# Fitting a helical minibinder to a polyketide cyclase

The surface covered on this Dyella polyketide cyclase spans a helix and neighbouring loops and strands, with a largely nonpolar middle and charged edges. A 66-residue minibinder lays two helices across it.

Target sequence: MLSVSEAAELNVPADVVWKTLGDFGAADRYLDVVERCELRHHGSSVERLLHLRGGGLVHERLVQDCPHDRALRYTIVDSPLPVADYVSTLRVDALDGERCRVSWSATFDPDGAAEEQARDAVAAIYRMGFDGLRRLHAT

Starting binder: SSRELRRALKRILFKPAFDLADELMEEAREERRERGEGEDDEAEDRESDEIIIIAMMLAIALANRQ

Predicted structure:
């Protein structure tokens, strides 16, 4: 079982970033590889479909939603990515009234790639997300 | 099964795509050193991330065309 943990400081208030990250259907706003994100309800479960640029579909399920702590946890139901048994946590912590720290972590197994390659791919996706959040909130 | 085929395609496509990405990242680091530009670790990390993401997205696109 592999783990990835990435964090970034943003010059954006925590509640502002959480409006975006805490919206499970808004992933296309900060992940450049996602062309479209669809929110789905499957029974009592909240799920999302991430339509990737160039084709491919990532199907994810929200497994824990803690808005009071600005945190959520989700898993992959089905995905073309080189990972298996993926569980992820997103968290936003206020640093002060105008800045926050975003933390994005996961545990998973490699699936179709070497261990370091799978870790590097997940970490790269997370850092792309931090850059997307900076751009989204820049002006 | 369709699931077994997808797993086999992952192995066939991702490993070589990421191996190529590793070679490209090595080549990019050497070119930066030759130009005297290799001191910015964050710029180097961003270039590496871009290469990795492109390789991953290409592998996914090829697998999805099946």
């Amino acid at each position: 079982m592999l783990s990835v943990s990435e964090a970034a400081e943003l010059n954006v208030p925590a509640d502002v970033v959480w409006k975006t990250l805490g919206d499970f259907g808004a992933a296309d706003r900060y992940l450049d590889v996602v062309e479209r994100c669809e929110l789905r309800h499957h029974g009592s479960s909240v799920e999302r479909l991430l339509h990737l640029r160039g084709g491919g579909l990532v199907h994810e399920r929200l497994v824990q939603d803690c808005p009071h702590d600005r945190a959520l946890r989700y898993t992959i139901v089905d995905s073309p990515l080189p990972v298996a048994d993926y569980v992820s946590t997103l968290r936003v912590d206020a640093l002060d009234g105008e800045r926050c720290r975003v933390s994005w972590s996961a545990t998973f197994d490699p699936d179709g790639a070497a261990e370091e390659q799978a870790r590097d791919a997940v970490a790269a996706i997370y850092r792309m997300g931090f850059d997307g959040l900076r751009r989204l909130h820049a002006t | 099964s369709s699931r077994e085929l997808r797993r086999a395609l992952k192995r066939i496509l991702f490993k070589p795509a990421f191996d190529l990405a590793d070679e490209l990242m090595e080549e990019a680091r050497e070119e930066r050193r030759e130009r005297g530009e290799g001191e910015d670790d964050e710029a180097e990390d961003r270039e590496s991330d871009e290469i990795i993401i492109i390789a991953m997205m290409l592998a996914i696109a090829l697998a999805n065309r099946q």

All structures here are computer models, and every effect on binding is predicted from them rather than measured. Each candidate changes the running best, initially the starting binder.

## Candidate 1

What happens when binder Ile54 changes to Glu?

Prediction: The candidate comes out ahead and becomes the running best. Neither residue keeps a lasting contact with the target, so contacts do not explain the gain. Glutamate may simply suit an exposed position better.

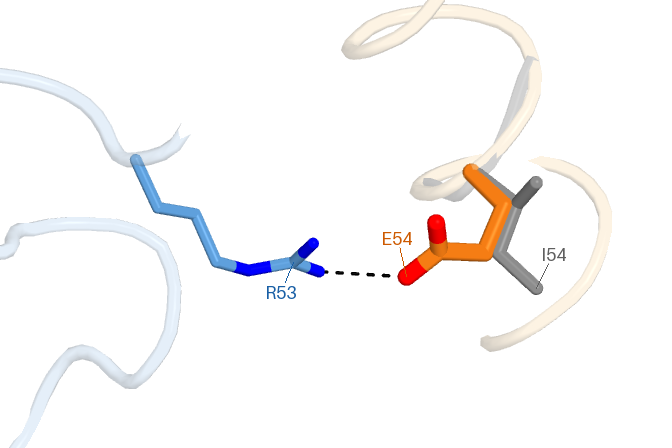
Ile54 to Glu near target Arg53, with the old side chain gray, the new one orange and target residues blue. Throughout, dashed lines are the polar contacts of just the one model drawn; the text follows the consensus of the predictions, so the two can differ.

## Candidate 2

How does the binder fare with Phe14 to Tyr and Ile52 to Leu?

Prediction: It comes out about level, and neither change is kept. Tyr14 retains the ring's contacts with target Leu81 and Pro82 and hydrogen-bonds to the Pro80 backbone. Leu52 still meets target Asp120 but loses Ala121.

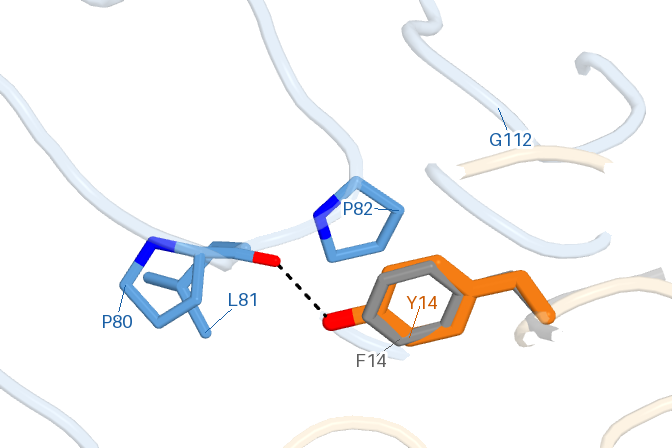
Phe14 to Tyr beside target Pro80, Leu81 and Pro82.

## Candidate 3

What does Phe14 to Tyr do alone?

Prediction: The result is roughly a tie, so Phe14 stays. The hydroxyl again bonds to the backbone of target Pro80, perhaps only repaying the cost of leaving water.

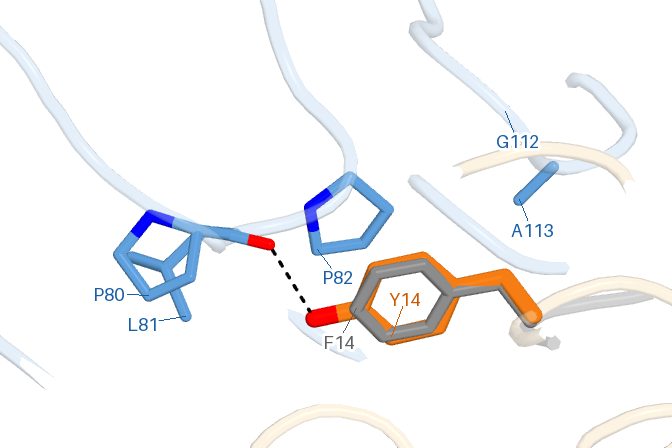
Phe14 to Tyr with target Pro80, Leu81, Pro82, Gly112 and Ala113.

## Candidate 4

What follows from changing binder Arg46 to Lys?

Prediction: The candidate finishes about even and is set aside. The salt bridge to target Asp131 goes, but so does a close approach to the like-charged target Arg134, and binder Arg7 pairs with target Asp111. These effects may cancel.

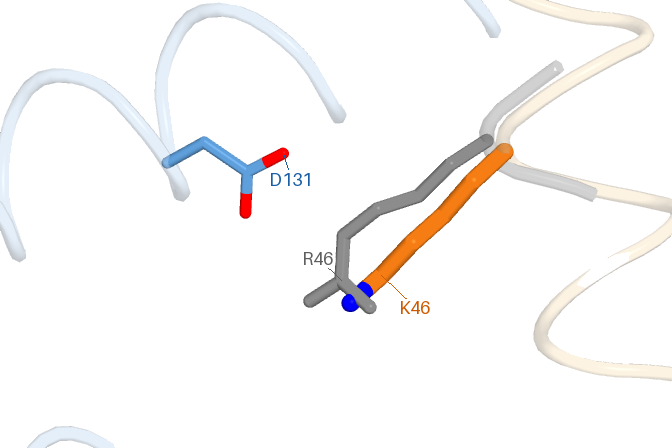
Arg46 to Lys near target Asp131.

## Candidate 5

Where do Arg6 to Gln and Asp49 to Glu leave the binder?

Prediction: It comes out far behind, in a different pose. Asp49 lay against target Ala124 and formed a salt bridge with Arg127; Glu49 does neither. Position 6 has no persistent contact in either design. The longer acid may fit poorly, though the two changes are not separated.

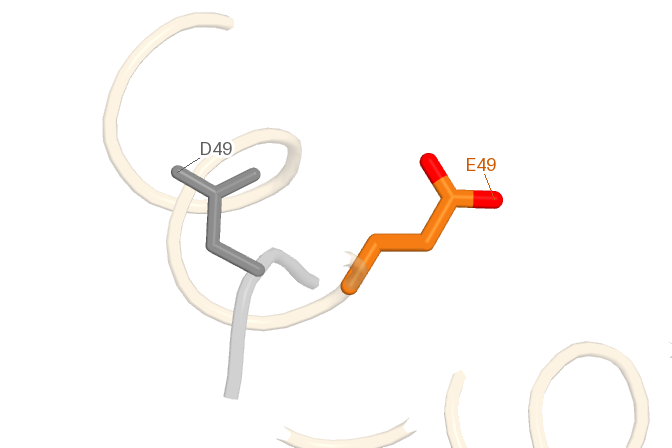
Asp49 to Glu, with the old binder laid onto the new pose.

## Candidate 6

How does binder Ile52 to Leu fare by itself?

Prediction: It comes out about level, so Ile52 remains. Leucine keeps target Asp120 and trades Ala121 for Ala124, while binder Arg6 gains a salt bridge to target Asp78. This stretch of helix seems to accept either shape.

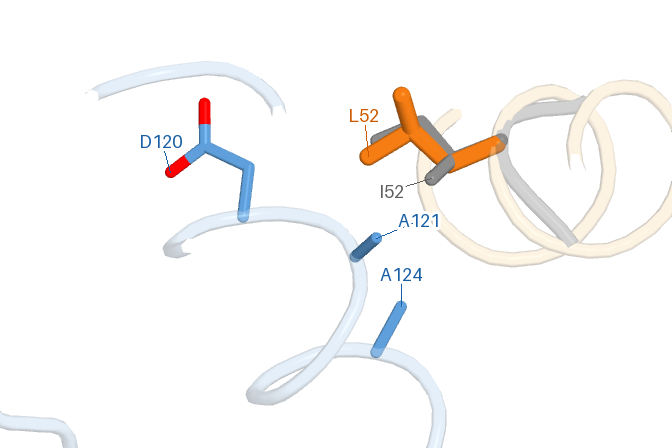
Ile52 to Leu beside target Asp120, Ala121 and Ala124.

## Candidate 7

What if binder Asp19 changes to Ala and Ile60 to Ser?

Prediction: The pair comes out behind. Ala19 loses the hydrogen bond to target Gln117, and the small, polar Ser60 reaches target Pro80 but no longer Leu52. Either loss could be responsible. New contacts, including binder Arg6 with target Asp78 and binder Asn64 with the backbone of target Gly55, do not compensate.

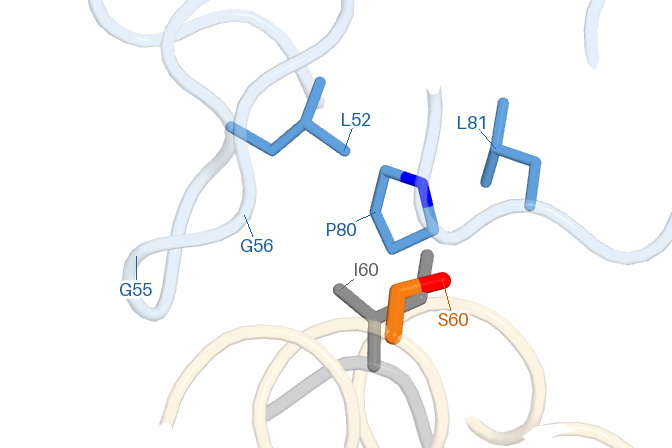
Ile60 to Ser among target Leu52, Gly55 and Pro80.

## Candidate 8

What comes of binder Asp22 to His together with Met56 to Arg?

Prediction: The candidate falls far behind and cannot be placed reliably on the target. Asp22 only grazed target Gln117, whereas Met56 nestled among target Leu81, Pro82 and Ile125. A charge in that nonpolar patch is the likelier cause, although His22 may contribute.

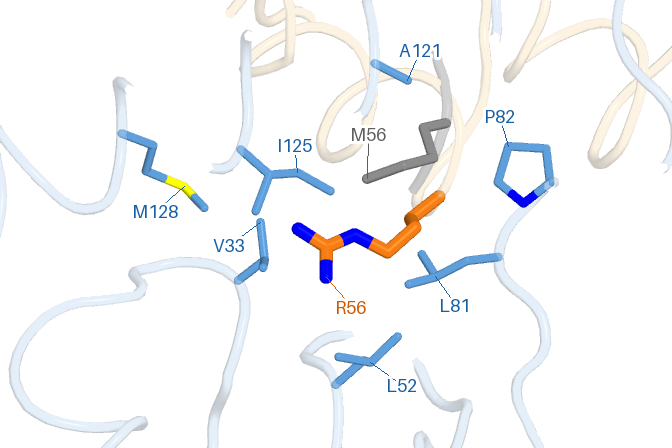
Met56 to Arg, laid onto the earlier pose, near target Leu81, Pro82 and Ile125.

## Candidate 9

How does changing binder Asp45 to Gln turn out?

Prediction: It comes out ahead, and Gln45 joins Glu54 in the running best. Aspartate had no lasting partner, while glutamine rests against target Arg127. Its extra reach may matter more here than a negative charge.

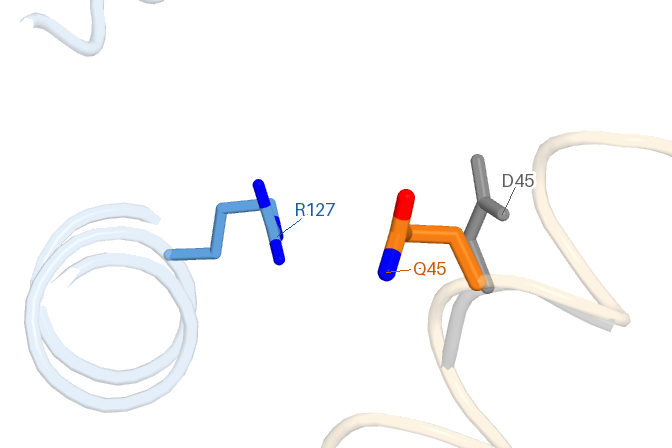
Asp45 to Gln beside target Arg127.

## Candidate 10

What happens with binder Phe14 to Tyr plus Ala63 to Met?

Prediction: The pair comes out ahead, and both changes carry forward. Tyr14 hydrogen-bonds to the backbone of target Pro80, and Met63 reaches that proline where alanine did not. Binder Asp22 loses its hydrogen bond to target Gln117. Tyr14 alone tied earlier, which suggests a role for Met63, but methionine is never tested separately.

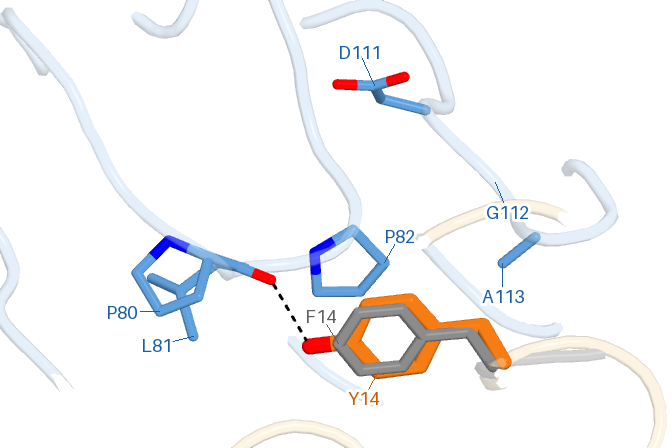
Phe14 to Tyr with target Pro80, Leu81, Pro82 and Asp111.

## Candidate 11

How do binder Ile52 to Leu and Asn64 to Ala compare with the running best?

Prediction: They finish about even and are not kept. Leu52 loses target Ala121, Ala64 still touches target Gly55, and binder Asp22 regains its bond to target Gln117. The amide at position 64 appears dispensable.

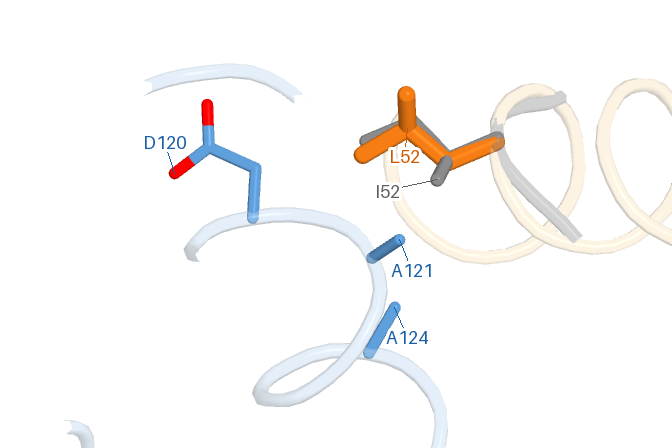
Ile52 to Leu near target Asp120, Ala121 and Ala124.

## Candidate 12

What does Ile52 to Leu alone do to this running best?

Prediction: It comes out about level again, and Ile52 stays. Contact with target Ala121 goes and the bond from binder Asp22 to target Gln117 returns, so neither shift requires Ala64.

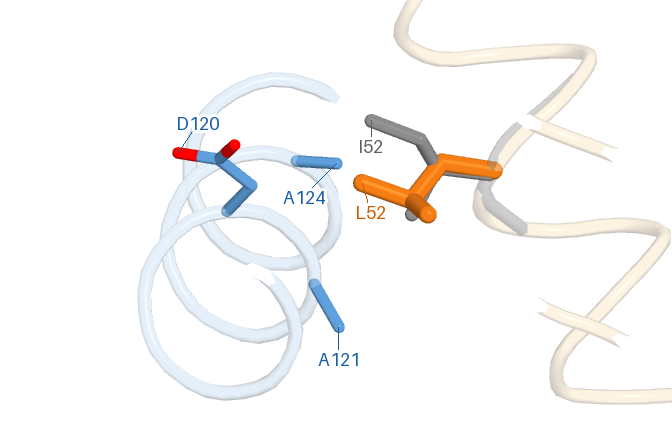
Ile52 to Leu facing target Asp120, Ala121 and Ala124.

## Candidate 13

What results from changing binder Met57 to Leu?

Prediction: It is a near tie, leaving Met57 in place. Leucine keeps target Arg53 but loses Val33, while binder Glu54 forms a salt bridge with that arginine. Binder Met63 and Asn64 slip away from target Pro80 and Gly55, respectively. The charge pair may offset the lost packing.

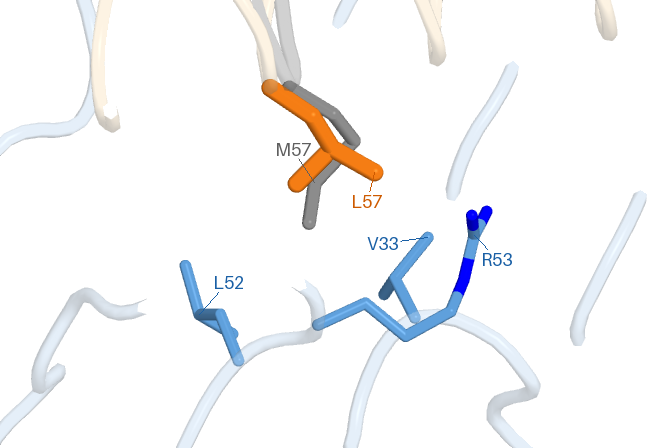
Met57 to Leu beside target Val33, Leu52 and Arg53.

## Candidate 14

What is the effect of binder Asp41 to Lys?

Prediction: The candidate comes out about even and is not adopted. Neither side chain engages the target consistently, which probably explains why reversing the charge matters little.

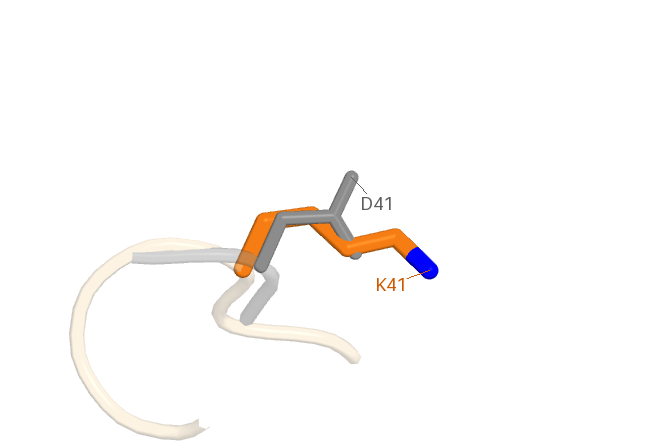
Asp41 to Lys, with no target residue close enough to draw.

## Candidate 15

Where do Asp19 to Glu and Ile53 to Val put the binder?

Prediction: It ends up about level, and the running best stands. Glu19 only brushes target Gln117, where aspartate made a hydrogen bond, and binder Met63 loses target Pro80. Val53 preserves the contacts with target Ala124 and Met128, so a smaller nonpolar residue seems adequate.

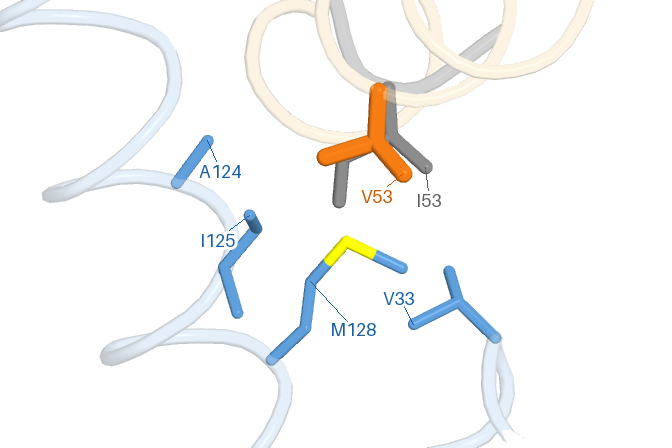
Ile53 to Val among target Val33, Ala124, Ile125 and Met128.

## Candidate 16

How does the binder respond to Asp22 to Glu and Met57 to Gly?

Prediction: It comes out far behind and shifts pose, with neither new residue holding the target. Met57 lay against target Val33 and Arg53, while Asp22 hardly reached target Gln117. Glycine removes that packing and can weaken a helix, making it the likelier, though unisolated, cause.

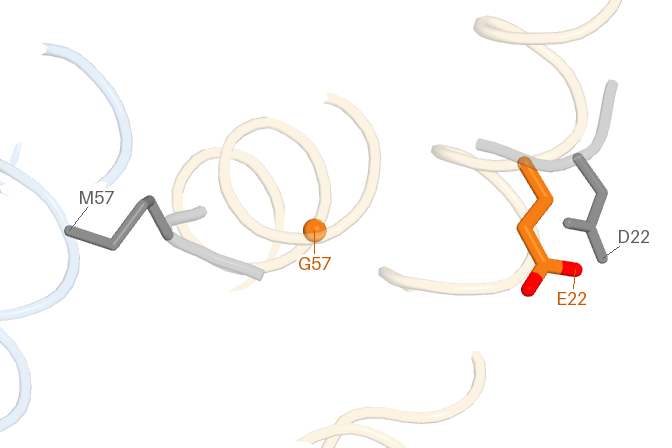
Met57 to Gly and Asp22 to Glu, with the old binder laid onto the new pose.

## Candidate 17

What happens when binder Met56 changes to Glu?

Prediction: The candidate lands far behind, with no dependable placement on the target. Methionine sat against target Leu81 and Ile125, where glutamate would probably shed water without finding a compensating charge. The same reasoning fits Arg56 in candidate 8, and here position 56 changes alone.

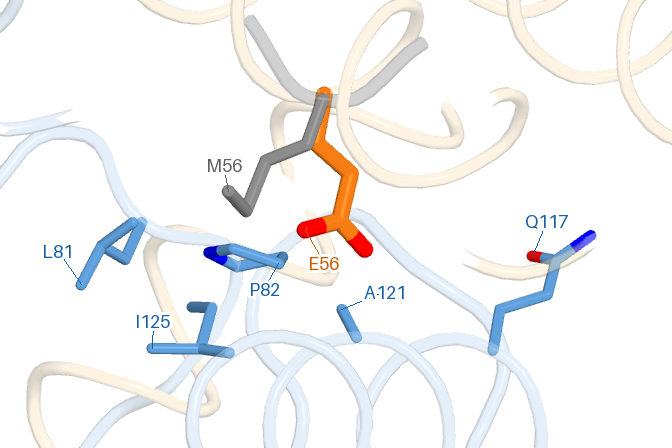
Met56 to Glu, laid onto the earlier pose, near target Leu81, Pro82 and Ile125.

## What this target wants

The overall best is candidate 10, which comes out far ahead of the start in the prediction. It carries Phe14 to Tyr, Asp45 to Gln, Ile54 to Glu and Ala63 to Met.

Final binder: SSRELRRALKRILYKPAFDLADELMEEAREERRERGEGEDDEAEQRESDEIIIEAMMLAIALMNRQ

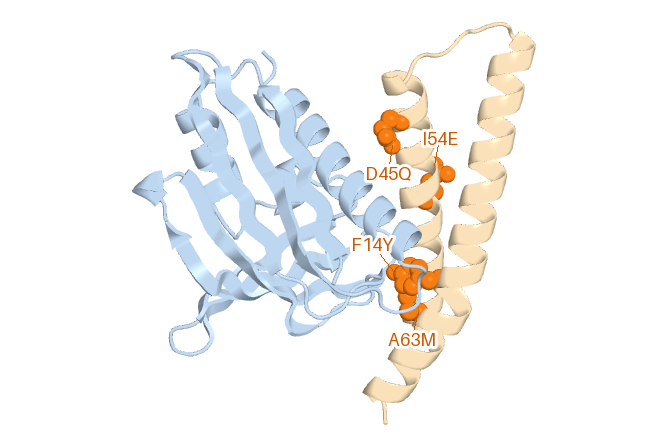
The final complex, with the target pale blue, the binder pale orange and side chains that differ from the start as orange spheres.

The predictions favor a nonpolar centre: binder Met56 against target Leu81 and Ile125, flanked by hydrophobic side chains at binder positions 52, 53, 57 and 60. Leu52, Val53 and Leu57 are tolerated without gain. Aromatic binder residues 14 and 18 cover the loop around target Pro82, and Tyr14 is favored when accompanied by Met63.

Around that centre they favor polar residues: binder Gln45 and Asp49 at target Arg127, and glutamate at binder position 54. The best model also keeps binder Asp19 bonded to target Gln117 and the untested Lys10 paired with target Asp111.

The predictions argue against a charge at binder position 56. Less certainly, because these changes came in pairs, they also disfavor glycine at 57, a longer acid at 49, and serine at 60 combined with alanine at 19.